Arg93 stands out in this site: a positively charged residue on a loop of the target, with three more arginines, Arg38, Arg140 and Arg152, also within the site. Around this charge lie greasier surfaces, formed by Leu37, Met57 and Ile68 on one side and by Leu154, Leu155 and Pro163 on another. The target is adenylate kinase from a Candidatus Magasanikbacteria bacterium, an enzyme that shuttles phosphate groups between adenine nucleotides. The binder is a nanobody, a single antibody domain that reaches its target mostly through three loops, CDR1, CDR2 and CDR3.

Target sequence: MKDIVILLGVPGSGKGTQAQNLINKFGYCHISTGNLLRELEKKQHLTELEKAELEKMHNGMLVSDEFIYTLVFDAILACVNQKGKVILDGAIRTLEQAKRYHDFFVTNNIVEHISAVELHIPDTVIEERLRIRIESGEGRDDDKDPEAIKHRILLQGNTALAPIVDFYKQKGLLQSVDGTQSIGSVFTLLCDAIR

Starting binder sequence: QVKLQQSGGGLVQPGGSLRLSCAASESISSFYAMGWYRQAPGNQRELVATIFIGGIIVYADSVKGRFTISRDNAKNTVYLQMNNLEPGDTAVYYCNLYALGYIDKDLDYWGQGTQVTVSS

Predicted complex (target, then binder):
């Protein structure tokens, strides 16, 4: 299994489910920006920078990208230095982030241990899966308006993901997995892709 | 909280032009996507144009070739240049700035709305 898995997927691709399956079977360190920020909020002795960035977040303001990179890079190194395997989930959401993380991997001589895996579904499948979640009462609050679904597909769908996918494809690091299959079948394909 | 101030709407003759502006209280260089939506009475709000942080631009088919979205990062402003306006362009126009969230949900910021009326 690859030591570093960059998990890419649009809403409705099952990315979270598959990340959890990899953690359960192979013991990957799950590195997500949300979890790192939640753990930071629990810390008793925050630096002045940490306090300021958390305050911005609580006031609905943007947290700086450089602060996020510091948190994530430290978490990656902590896992790798203990011979652990890493899943990056939700940390790379723009082309600029993909480039910045790649520079980090090159600088730390770990690029040979990376696989980027796209759990691919068509936009029509995104819309169908998000609608089903809303009808079941499990959808996000901001997805309840029908135009909110179209807005989310625009912002987070395949058009938005394409530059990141293309970046990893050009680097020879990309594996694409058919995310339309059952959870078990997708997991089998995912494991084969990161072998 | 990021605040958006819209300007530039109004009444215009068919074939005329307007430019809408949306000024943000915070740097727009960090927003993932910036765009314009419109809503006519009795209709759902629809996409007009979006520009992504990486430079990709998406237009609604109904406005392609007539409307141009742009941004000025130094002024923290997003623009919509609307040319060759038609009565069907009459709507309230909303700017949207979208940032990727890190806990629980993404951050959507909407302007107050600007009326554009194209006289028939």
């Amino acid at each position: 299994m690859k030591d570093i898995v960059i998990l890419l997927g649009v809403p409705g691709s099952g990315k979270g489910t598959q990340a959890q399956n990899l953690i359960n079977k192979f013991g990957y360190c799950h590195i997500s920006t949300g979890n790192l920020l939640r753990e930071l909020e629990k810390k008793q002795h925050l630096t002045e920078l940490e306090k300021a960035e958390l305050e911005k977040m609580h006031n609905g303001m943007l947290v700086s990208d450089e602060f996020i990179y510091t948190l994530v890079f430290d978490a990656i190194l902590a896992c790798v230095n203990q011979k652990g395997k890493v899943i990056l989930d939700g940390a790379i959401r723009t082309l600029e982030q993909a480039k910045r993380y790649h520079d980090f991997f090159v600088t730390n001589n770990i690029v040979e241990h990376i696989s980027a895996v796209e759990l691919h579904i068509p936009d029509t499948v995104i819309e169908e899966r998000l609608r089903i979640r809303i009808e079941s009462g499990e959808g996000r609050d901001d997805d309840k308006d029908p135009e909110a679904i179209k807005h989310r597909i625009l912002l987070q769908g395949n058009t938005a993901l394409a530059p990141i996918v293309d970046f990893y494809k050009q680097k020879g690091l990309l594996q694409s997995v058919d995310g339309t299959q059952s959870i078990g079948s997708v997991f089998t394909l995912l494991c084969d892709a990161i072998r | 909280q990021v605040k958006l101030q819209q300007s530039g709407g109004g009444l215009v003759q068919p074939g005329g032009s307007l430019r809408l502006s949306c000024a943000a209280s915070e740097s727009i260089s960090s927003f993932y996507a910036m765009g314009w939506y419109r809503q006519a009475p009795g209709n759902q709000r629809e996409l007009v144009a979006t520009i992504f942080i990486g430079g990709i631009i998406v237009y609604a088919d109904s406005v392609k070739g007539r409307f141009t979205i742009s941004r000025d990062n130094a002024k923290n402003t997003v623009y919509l240049q609307m040319n060759n306006l038609e009565p069907g362009d009459t709507a309230v126009y909303y700017c949207n700035l979208y940032a990727l969230g890190y806990i629980d949900k993404d951050l959507d910021y909407w302007g107050q709305g600007t009326q554009v009326t194209v006289s028939s």

Residues are numbered sequentially along each chain, not by an antibody scheme. Every structure and every outcome below is computed, read from modelled complexes and how favorable their interfaces look; none is measured.

In the starting model, CDR3 does most of the work. Its Asp106 forms salt bridges with the target's Arg93 and Arg140, Tyr98 meets Leu155 and Gln156, and Tyr102 reaches toward Thr33, Leu37 and Ile68. CDR2 adds Phe52 against Leu154 and Leu155. Each trial below changes the running best, which at first is this starting binder.

## Trial 1: positions 98 and 102

The mutations are Tyr98 to Met and Tyr102 to Leu, both in CDR3. Tyr98 packs against the target's Leu155 and hydrogen-bonds to Gln156. Tyr102 packs against Thr33, Leu37 and Ile68, and its backbone pairs with that of Gly34.

Following Tyr98 to Met and Tyr102 to Leu, this binder is predicted to bind the target far more weakly, and the running best stands. The model settles on no reliable placement, so there are no new contacts to read. Both mutations remove an aromatic ring and a hydroxyl, which may be the cause, but the pair cannot be separated here.

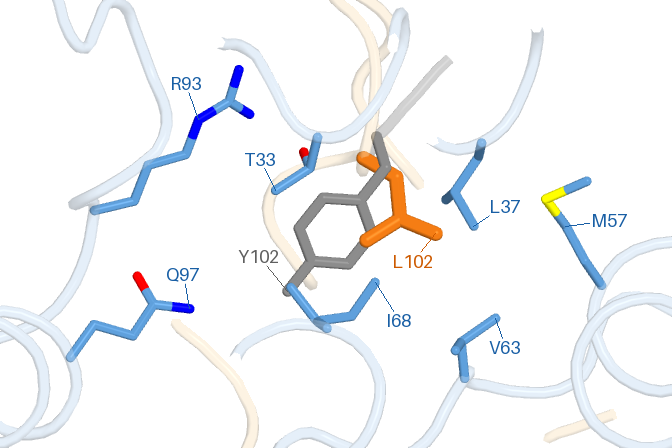
Tyr102 to Leu near the target's Thr33, Leu37 and Ile68, with the old side chain in gray, the new one in orange and the target's residues in blue. Only one of the repeated predictions is pictured each time, with dashes for its possible hydrogen bonds; a bond that most other predictions lack is treated as absent in the text.

## Trial 2: positions 26, 101 and 108

The mutations are Glu26 to Leu in CDR1, and Gly101 to Ala and Asp108 to Asn in CDR3. Glu26 only grazes the target's Met61, the backbone of Gly101 hydrogen-bonds to Arg93, and Asp108 hydrogen-bonds to His151.

The sequence containing Glu26 to Leu, Gly101 to Ala and Asp108 to Asn is predicted to bind the target with about the same tightness, so the running best is kept. Ala101 and Asn108 retain their hydrogen bonds, while Leu26 has no steady contact. Elsewhere, Asp104 loses its salt bridge with Arg38 and Phe31 leaves Leu62, but Leu107 now meets Gly60. Asparagine is polar like aspartate, which probably helps it keep its partner.

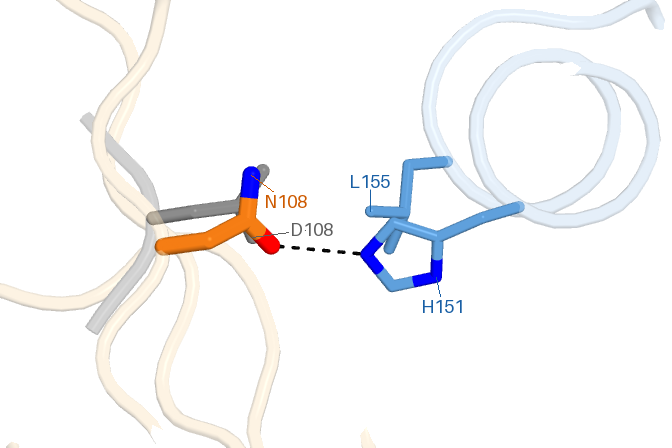
Asp108 to Asn beside the target's His151 and Leu155.

## Trial 3: position 54

The mutation is Gly54 to Ser, in CDR2. Glycine has no side chain to offer, and Gly54 makes no steady contact with the target.

On the matter of Gly54 to Ser, predicted binding improves, and the serine is carried forward. Ser54 now packs against the target's Pro163, and Leu107 gains contact with Gly60. The model also loses both salt bridges of Asp106, with Arg93 and Arg140, so the gain does not come from every contact improving. A likely contribution is the small side chain filling space that glycine leaves empty.

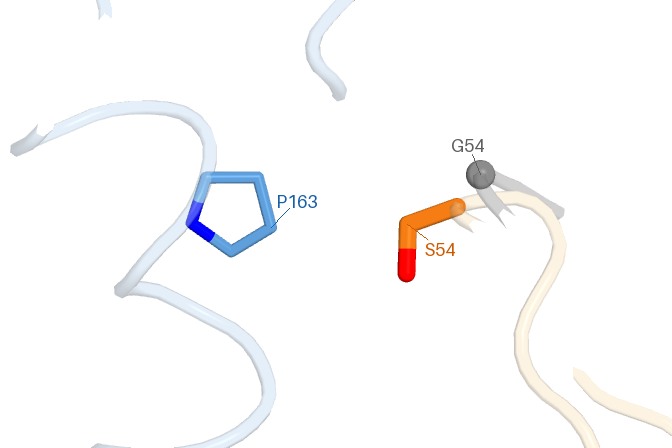
Gly54 to Ser beside the target's Pro163.

## Trial 4: positions 101 and 102

The mutations are Gly101 to Glu and Tyr102 to Leu. In the running best, Gly101 still offers its backbone hydrogen bond to the target's Arg93, and Tyr102 packs against Thr33, Leu37, Val63 and Ile68.

The binder with Gly101 to Glu and Tyr102 to Leu is predicted to grip the target far less tightly, and neither mutation is kept. Yet Glu101 retains the backbone hydrogen bond, and Leu102 still touches Thr33, Leu37 and Ile68 while its backbone pairs with Gly34. Only Val63 drops out. These contacts do not explain so large a loss, nor do they show which mutation is responsible.

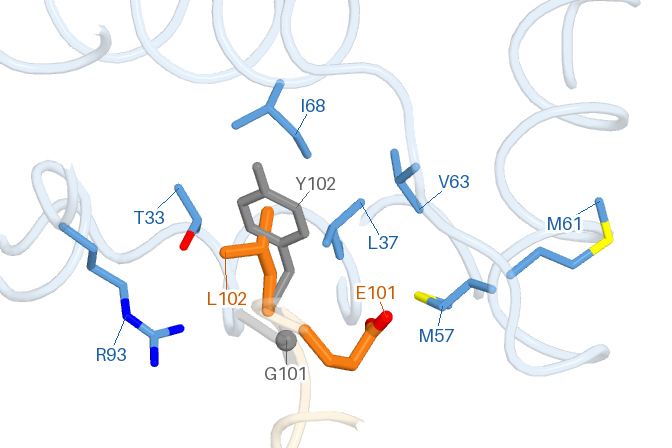
Tyr102 to Leu and Gly101 to Glu near the target's Thr33, Leu37, Val63 and Arg93.

## Trial 5: positions 56, 98 and 101

The mutations are Ile56 to Phe in CDR2, and Tyr98 to Arg and Gly101 to Ile in CDR3. Ile56 packs against the target's Pro163, Tyr98 holds Leu155 and Gln156, and the backbone of Gly101 bonds to Arg93.

Once Ile56 to Phe, Tyr98 to Arg and Gly101 to Ile are made, the binder is expected to grip the target far more loosely than the running best does, which therefore remains in place. No dependable arrangement emerges from the model. Arginine puts a positive charge where an aromatic ring met Leu155, a plausible source of trouble, though three mutations share the result.

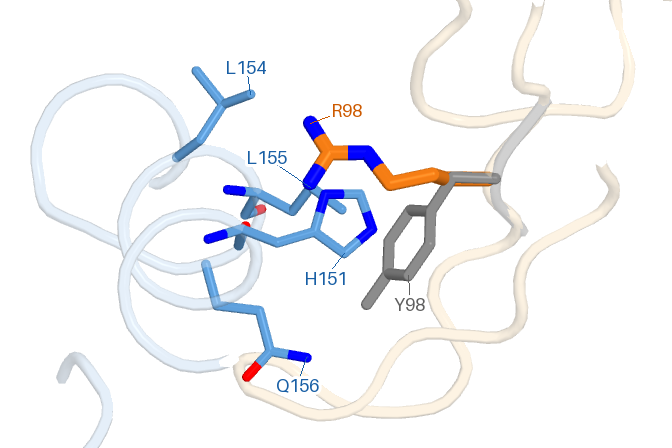
Tyr98 to Arg, laid onto the earlier design's pose, near the target's Leu154, Leu155 and Gln156.

## Trial 6: position 103

The mutation is Ile103 to Thr, in CDR3. Ile103 packs against the target's Leu37, Arg38 and Met57.

Following Ile103 to Thr, this binder is predicted to bind the target about as strongly as before, and isoleucine stays. Thr103 makes only light contact with Gly34, Leu37 and Met57. Its neighbor Tyr102 gains hydrogen bonds to Thr33, through its backbone, and to Gln97, while the backbone of Asp104 gains one to Arg140. Tyr102 also leaves Leu37, and Leu107 leaves Gly60. The new polar contacts may offset the packing lost with the smaller side chain.

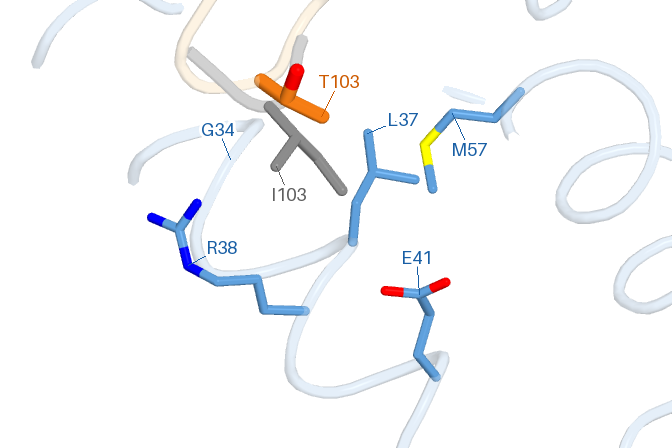
Ile103 to Thr near the target's Leu37, Arg38 and Met57.

## Trial 7: positions 100 and 101

The mutations are Leu100 to Ile and Gly101 to Ser. Leu100 packs against the target's Arg93, and Gly101 hydrogen-bonds to the same residue through its backbone.

The sequence containing Leu100 to Ile and Gly101 to Ser is predicted to bind the target more tightly, and both mutations are carried forward. Ile100 keeps its packing on Arg93, whereas Ser101 merely brushes it. Nearby, Asp106 regains a salt bridge with Arg93, Tyr102 hydrogen-bonds to Gln97, and Asp108 packs against His151. The restored pairing of opposite charges may contribute, but the two mutations cannot be credited separately.

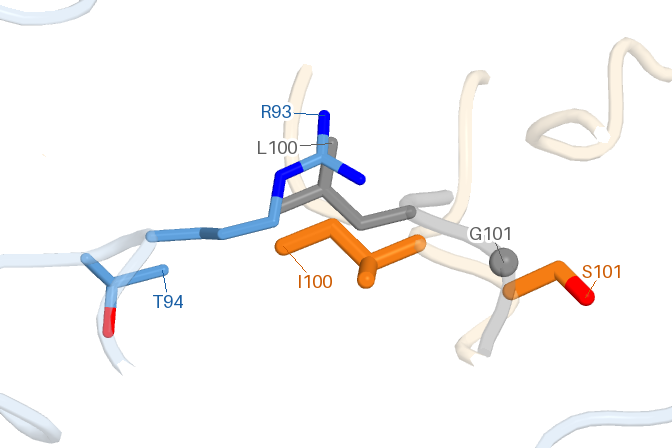
Leu100 to Ile and Gly101 to Ser near the target's Arg93 and Thr94.

## Trial 8: position 98

The mutation is Tyr98 to Pro, made alone. Tyr98 still packs against the target's Leu155 and hydrogen-bonds to Gln156.

On the matter of Tyr98 to Pro, predicted binding suffers badly, and tyrosine remains. The model yields no trustworthy placement to compare. With no other mutation present, the loss belongs to this one. Proline lacks both the aromatic ring and the hydroxyl, and its rigid backbone may also disturb the loop.

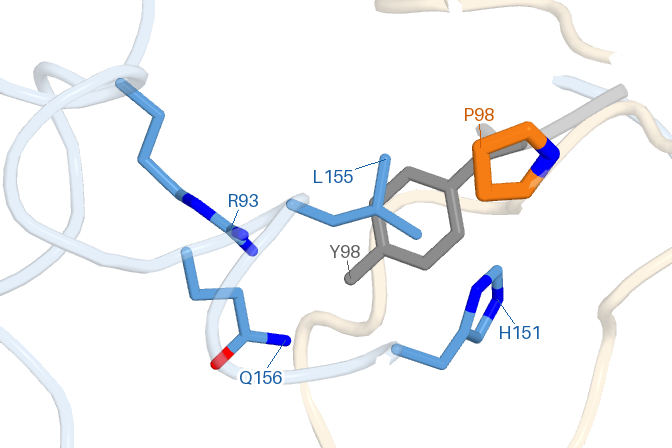
Tyr98 to Pro, laid onto the earlier design's pose, near the target's Leu155 and Gln156.

## Trial 9: positions 98 and 101

The mutations are Tyr98 to Glu and Ser101 to Ala. Tyr98 has the same two partners, Leu155 and Gln156, and Ser101 lies lightly against the target's Arg93.

The binder with Tyr98 to Glu and Ser101 to Ala is predicted to grip the target far less tightly, and the running best is unchanged. Again the modelled placement is too uncertain to read. Glutamate sets a charge beside nonpolar Leu155, a likely reason for the loss. Alanine at 101 was tolerated within the second trial, in an earlier background, but its share here remains unproven.

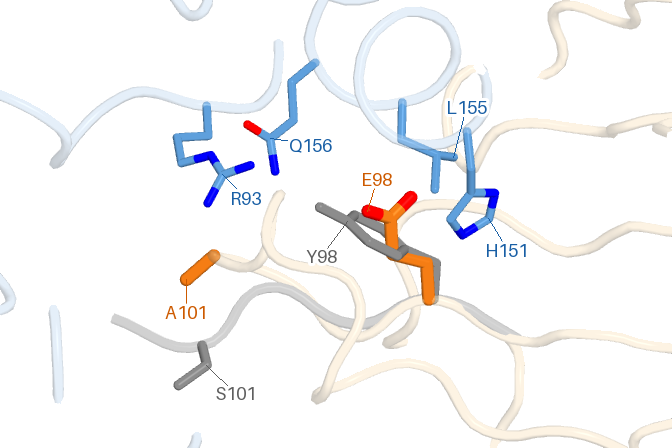
Tyr98 to Glu and Ser101 to Ala, laid onto the earlier design's pose, near the target's Arg93, Leu155 and Gln156.

## Trial 10: positions 32, 98 and 106

The mutations are Tyr32 to Asn in CDR1, and Tyr98 to Phe and Asp106 to Glu in CDR3. Tyr32 packs against the target's Thr94 and Ala160, Tyr98 holds Leu155 and Gln156, and Asp106 pairs with Arg93 and hydrogen-bonds to Gln156.

Once Tyr32 to Asn, Tyr98 to Phe and Asp106 to Glu are made, the binder is expected to grip the target more tightly than the running best does, and all three are carried forward. Phe98 packs against Leu155 and Gln156. Glu106 gives up Arg93 but forms salt bridges with Arg140 and Arg152, keeping its bond to Gln156. Asn32 makes only slight contact. Phenylalanine preserves the aromatic ring and glutamate the negative charge, which fits the result without dividing the credit.

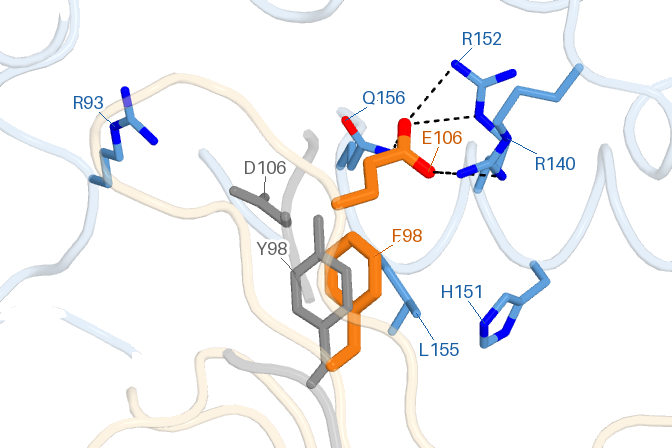
Tyr98 to Phe and Asp106 to Glu near the target's Arg140, Arg152, Leu155 and Gln156.

## Trial 11: positions 96 and 98

The mutations are Asn96 to Asp and Phe98 to Met. Asn96 sits lightly beside the target's His151 and Leu155, and Phe98 packs against Leu155 and Gln156.

Following Asn96 to Asp and Phe98 to Met, this binder is predicted to bind the target more weakly, so neither is adopted. Met98 still packs against Leu155 and adds His151, but loses Gln156. In CDR2, Phe52 leaves Leu155 and Val58 leaves Leu154. Methionine is nonpolar but not aromatic, which may matter, although Asp96 could also play a part.

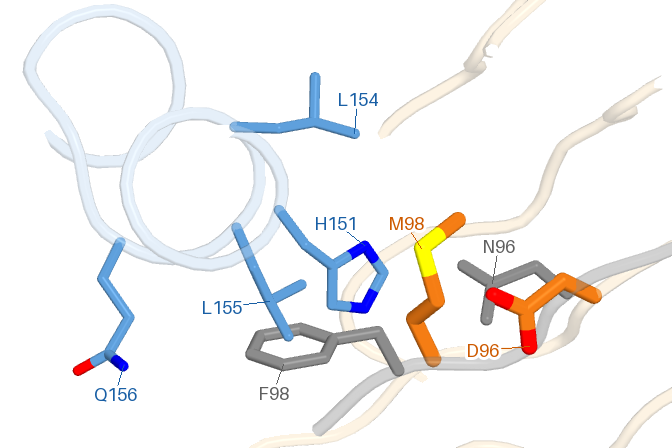
Phe98 to Met and Asn96 to Asp near the target's His151, Leu155 and Gln156.

## Trial 12: position 100

The mutation is Ile100 to Glu. Ile100 now hydrogen-bonds to the target's Arg93 through its backbone and packs against Gln156.

The sequence containing Ile100 to Glu is predicted to bind the target with roughly unchanged tightness, and isoleucine is retained. Glu100 forms a salt bridge with Arg93, hydrogen-bonds to Gln156 and packs against both, while Glu26 loses Met61. The contacts alone do not show why an added salt bridge brings no predicted gain.

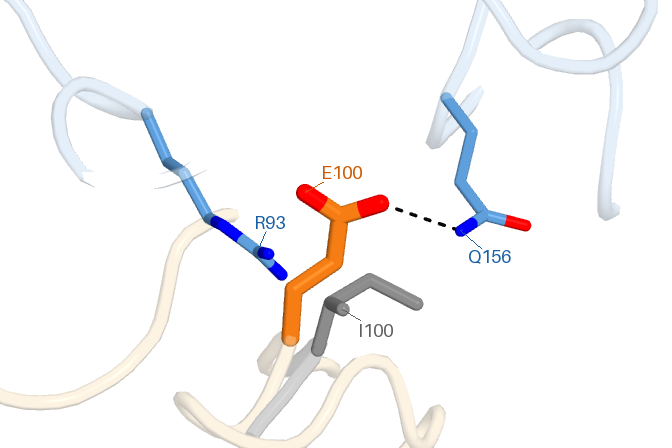
Ile100 to Glu beside the target's Arg93 and Gln156.

## Trial 13: positions 98 and 99

The mutations are Phe98 to Leu and Ala99 to Thr. Phe98 packs against the target's Leu155 and Gln156, and Ala99 packs against Leu62.

On the matter of Phe98 to Leu and Ala99 to Thr, predicted binding suffers greatly, and both are set aside. The whole binder shifts on the target. Leu98 keeps Leu155 but not Gln156, Thr99 hardly meets Leu62, and Tyr37 loses both its hydrogen bond to His151 and its packing there. Leucine is greasy but has no ring, a possible factor that Ala99 to Thr prevents us from isolating.

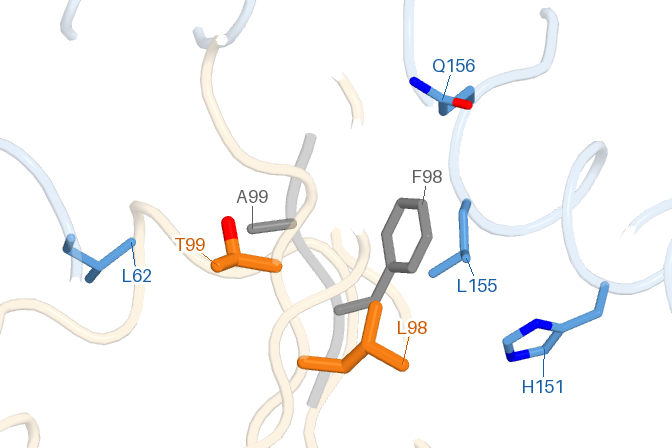
Phe98 to Leu and Ala99 to Thr near the target's Leu62, Leu155 and Gln156.

## Trial 14: positions 32, 52 and 58

The mutations are Asn32 to Pro in CDR1, and Phe52 to Ile and Val58 to Thr in CDR2. Asn32 has slight contact with the target's Arg93 and Thr94. Phe52 packs against Leu154, Leu155, Thr159 and Ala160, and Val58 against Leu154.

The binder with Asn32 to Pro, Phe52 to Ile and Val58 to Thr is predicted to grip the target far less tightly, and the running best holds. The model gives no firm placement. Losing the broad aromatic ring of Phe52 from this nonpolar patch is a reasonable suspect, but the trial does not separate it from the other two.

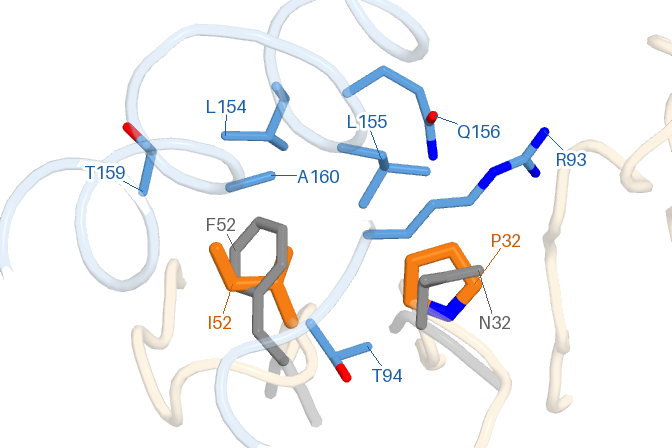
Phe52 to Ile and Asn32 to Pro near the target's Arg93, Leu154, Leu155 and Ala160.

## Trial 15: position 102

The mutation is Tyr102 to Lys, made alone. Tyr102 packs against the target's Thr33 and Ile68, hydrogen-bonds to Asp65 and Gln97, and uses its backbone to bond with Thr33 and Gly34.

Once Tyr102 to Lys is made, the binder is expected to grip the target about as tightly as the running best does, so tyrosine stays. Lys102 keeps both backbone bonds and the packing on Ile68, forms a salt bridge with Asp65, and hydrogen-bonds to the backbone of Val63. The backbone bonds of Ile100 and Ser101 to Arg93 disappear. Lysine's charge suits Asp65, which may compensate for the lost ring.

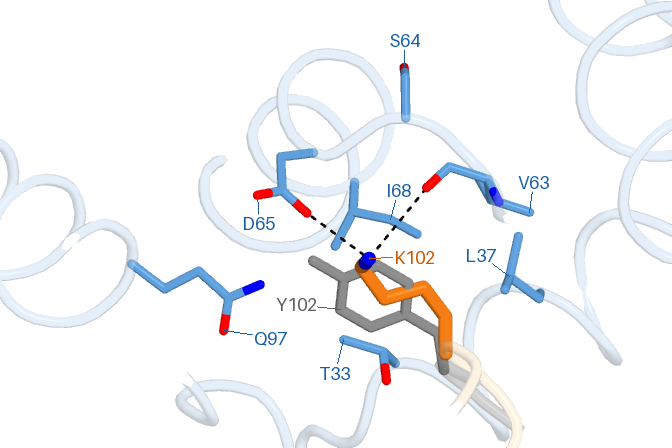
Tyr102 to Lys near the target's Asp65, Ile68 and Gln97.

## What this target wants from a binder

The overall best is the binder from the tenth trial. It differs from the start by Tyr32 to Asn, Gly54 to Ser, Tyr98 to Phe, Leu100 to Ile, Gly101 to Ser and Asp106 to Glu, and is predicted to bind far more strongly than the start.

Final binder sequence: QVKLQQSGGGLVQPGGSLRLSCAASESISSFNAMGWYRQAPGNQRELVATIFISGIIVYADSVKGRFTISRDNAKNTVYLQMNNLEPGDTAVYYCNLFAISYIDKELDYWGQGTQVTVSS

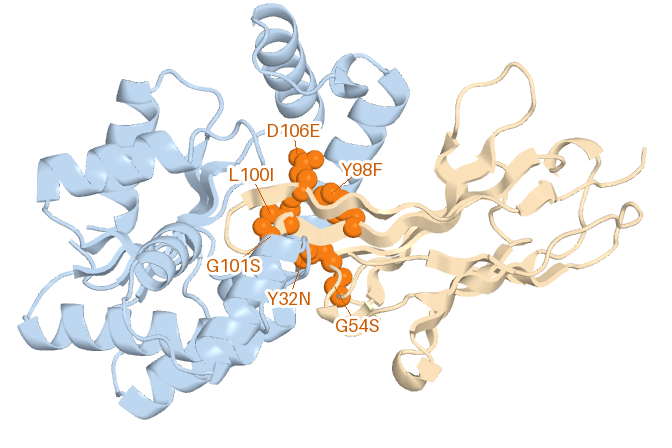
The whole final complex, with the target in pale blue, the binder in pale orange and the side chains that differ from the start as orange spheres.

The predictions most consistently favor an aromatic residue at position 98, against the target's Leu155 and Gln156. Tyrosine and phenylalanine both appear in running bests, while every version with methionine, leucine, arginine, glutamate or proline falls behind. Only proline was tested alone, so the case against the others is strong in pattern but not isolated.

Position 106 favors an acid facing the target's arginines. Aspartate and glutamate both serve; the longer glutamate reaches Arg140 and Arg152 in the best model, though it arrived with two other mutations. At position 54, a small serine against Pro163 is a gain seen on its own.

Position 102 suits a side chain with a polar or charged end near Asp65. Tyrosine and lysine are predicted to be about equal, while leucine appears only in losing combinations. Position 100 accepts isoleucine or glutamate beside Arg93, and position 103 accepts isoleucine or threonine. At 101, serine belongs to a winning pair, whereas glutamate and isoleucine occur only in losing groups.

In CDR2, the predictions favor keeping Phe52 and Val58 on the nonpolar patch around Leu154, with the caution that they were changed only together and alongside position 32. Above all, the predictions advise against giving up the ring at position 98, and against judging a mutation by its contacts alone: the fourth trial keeps nearly all of them and still falls far behind.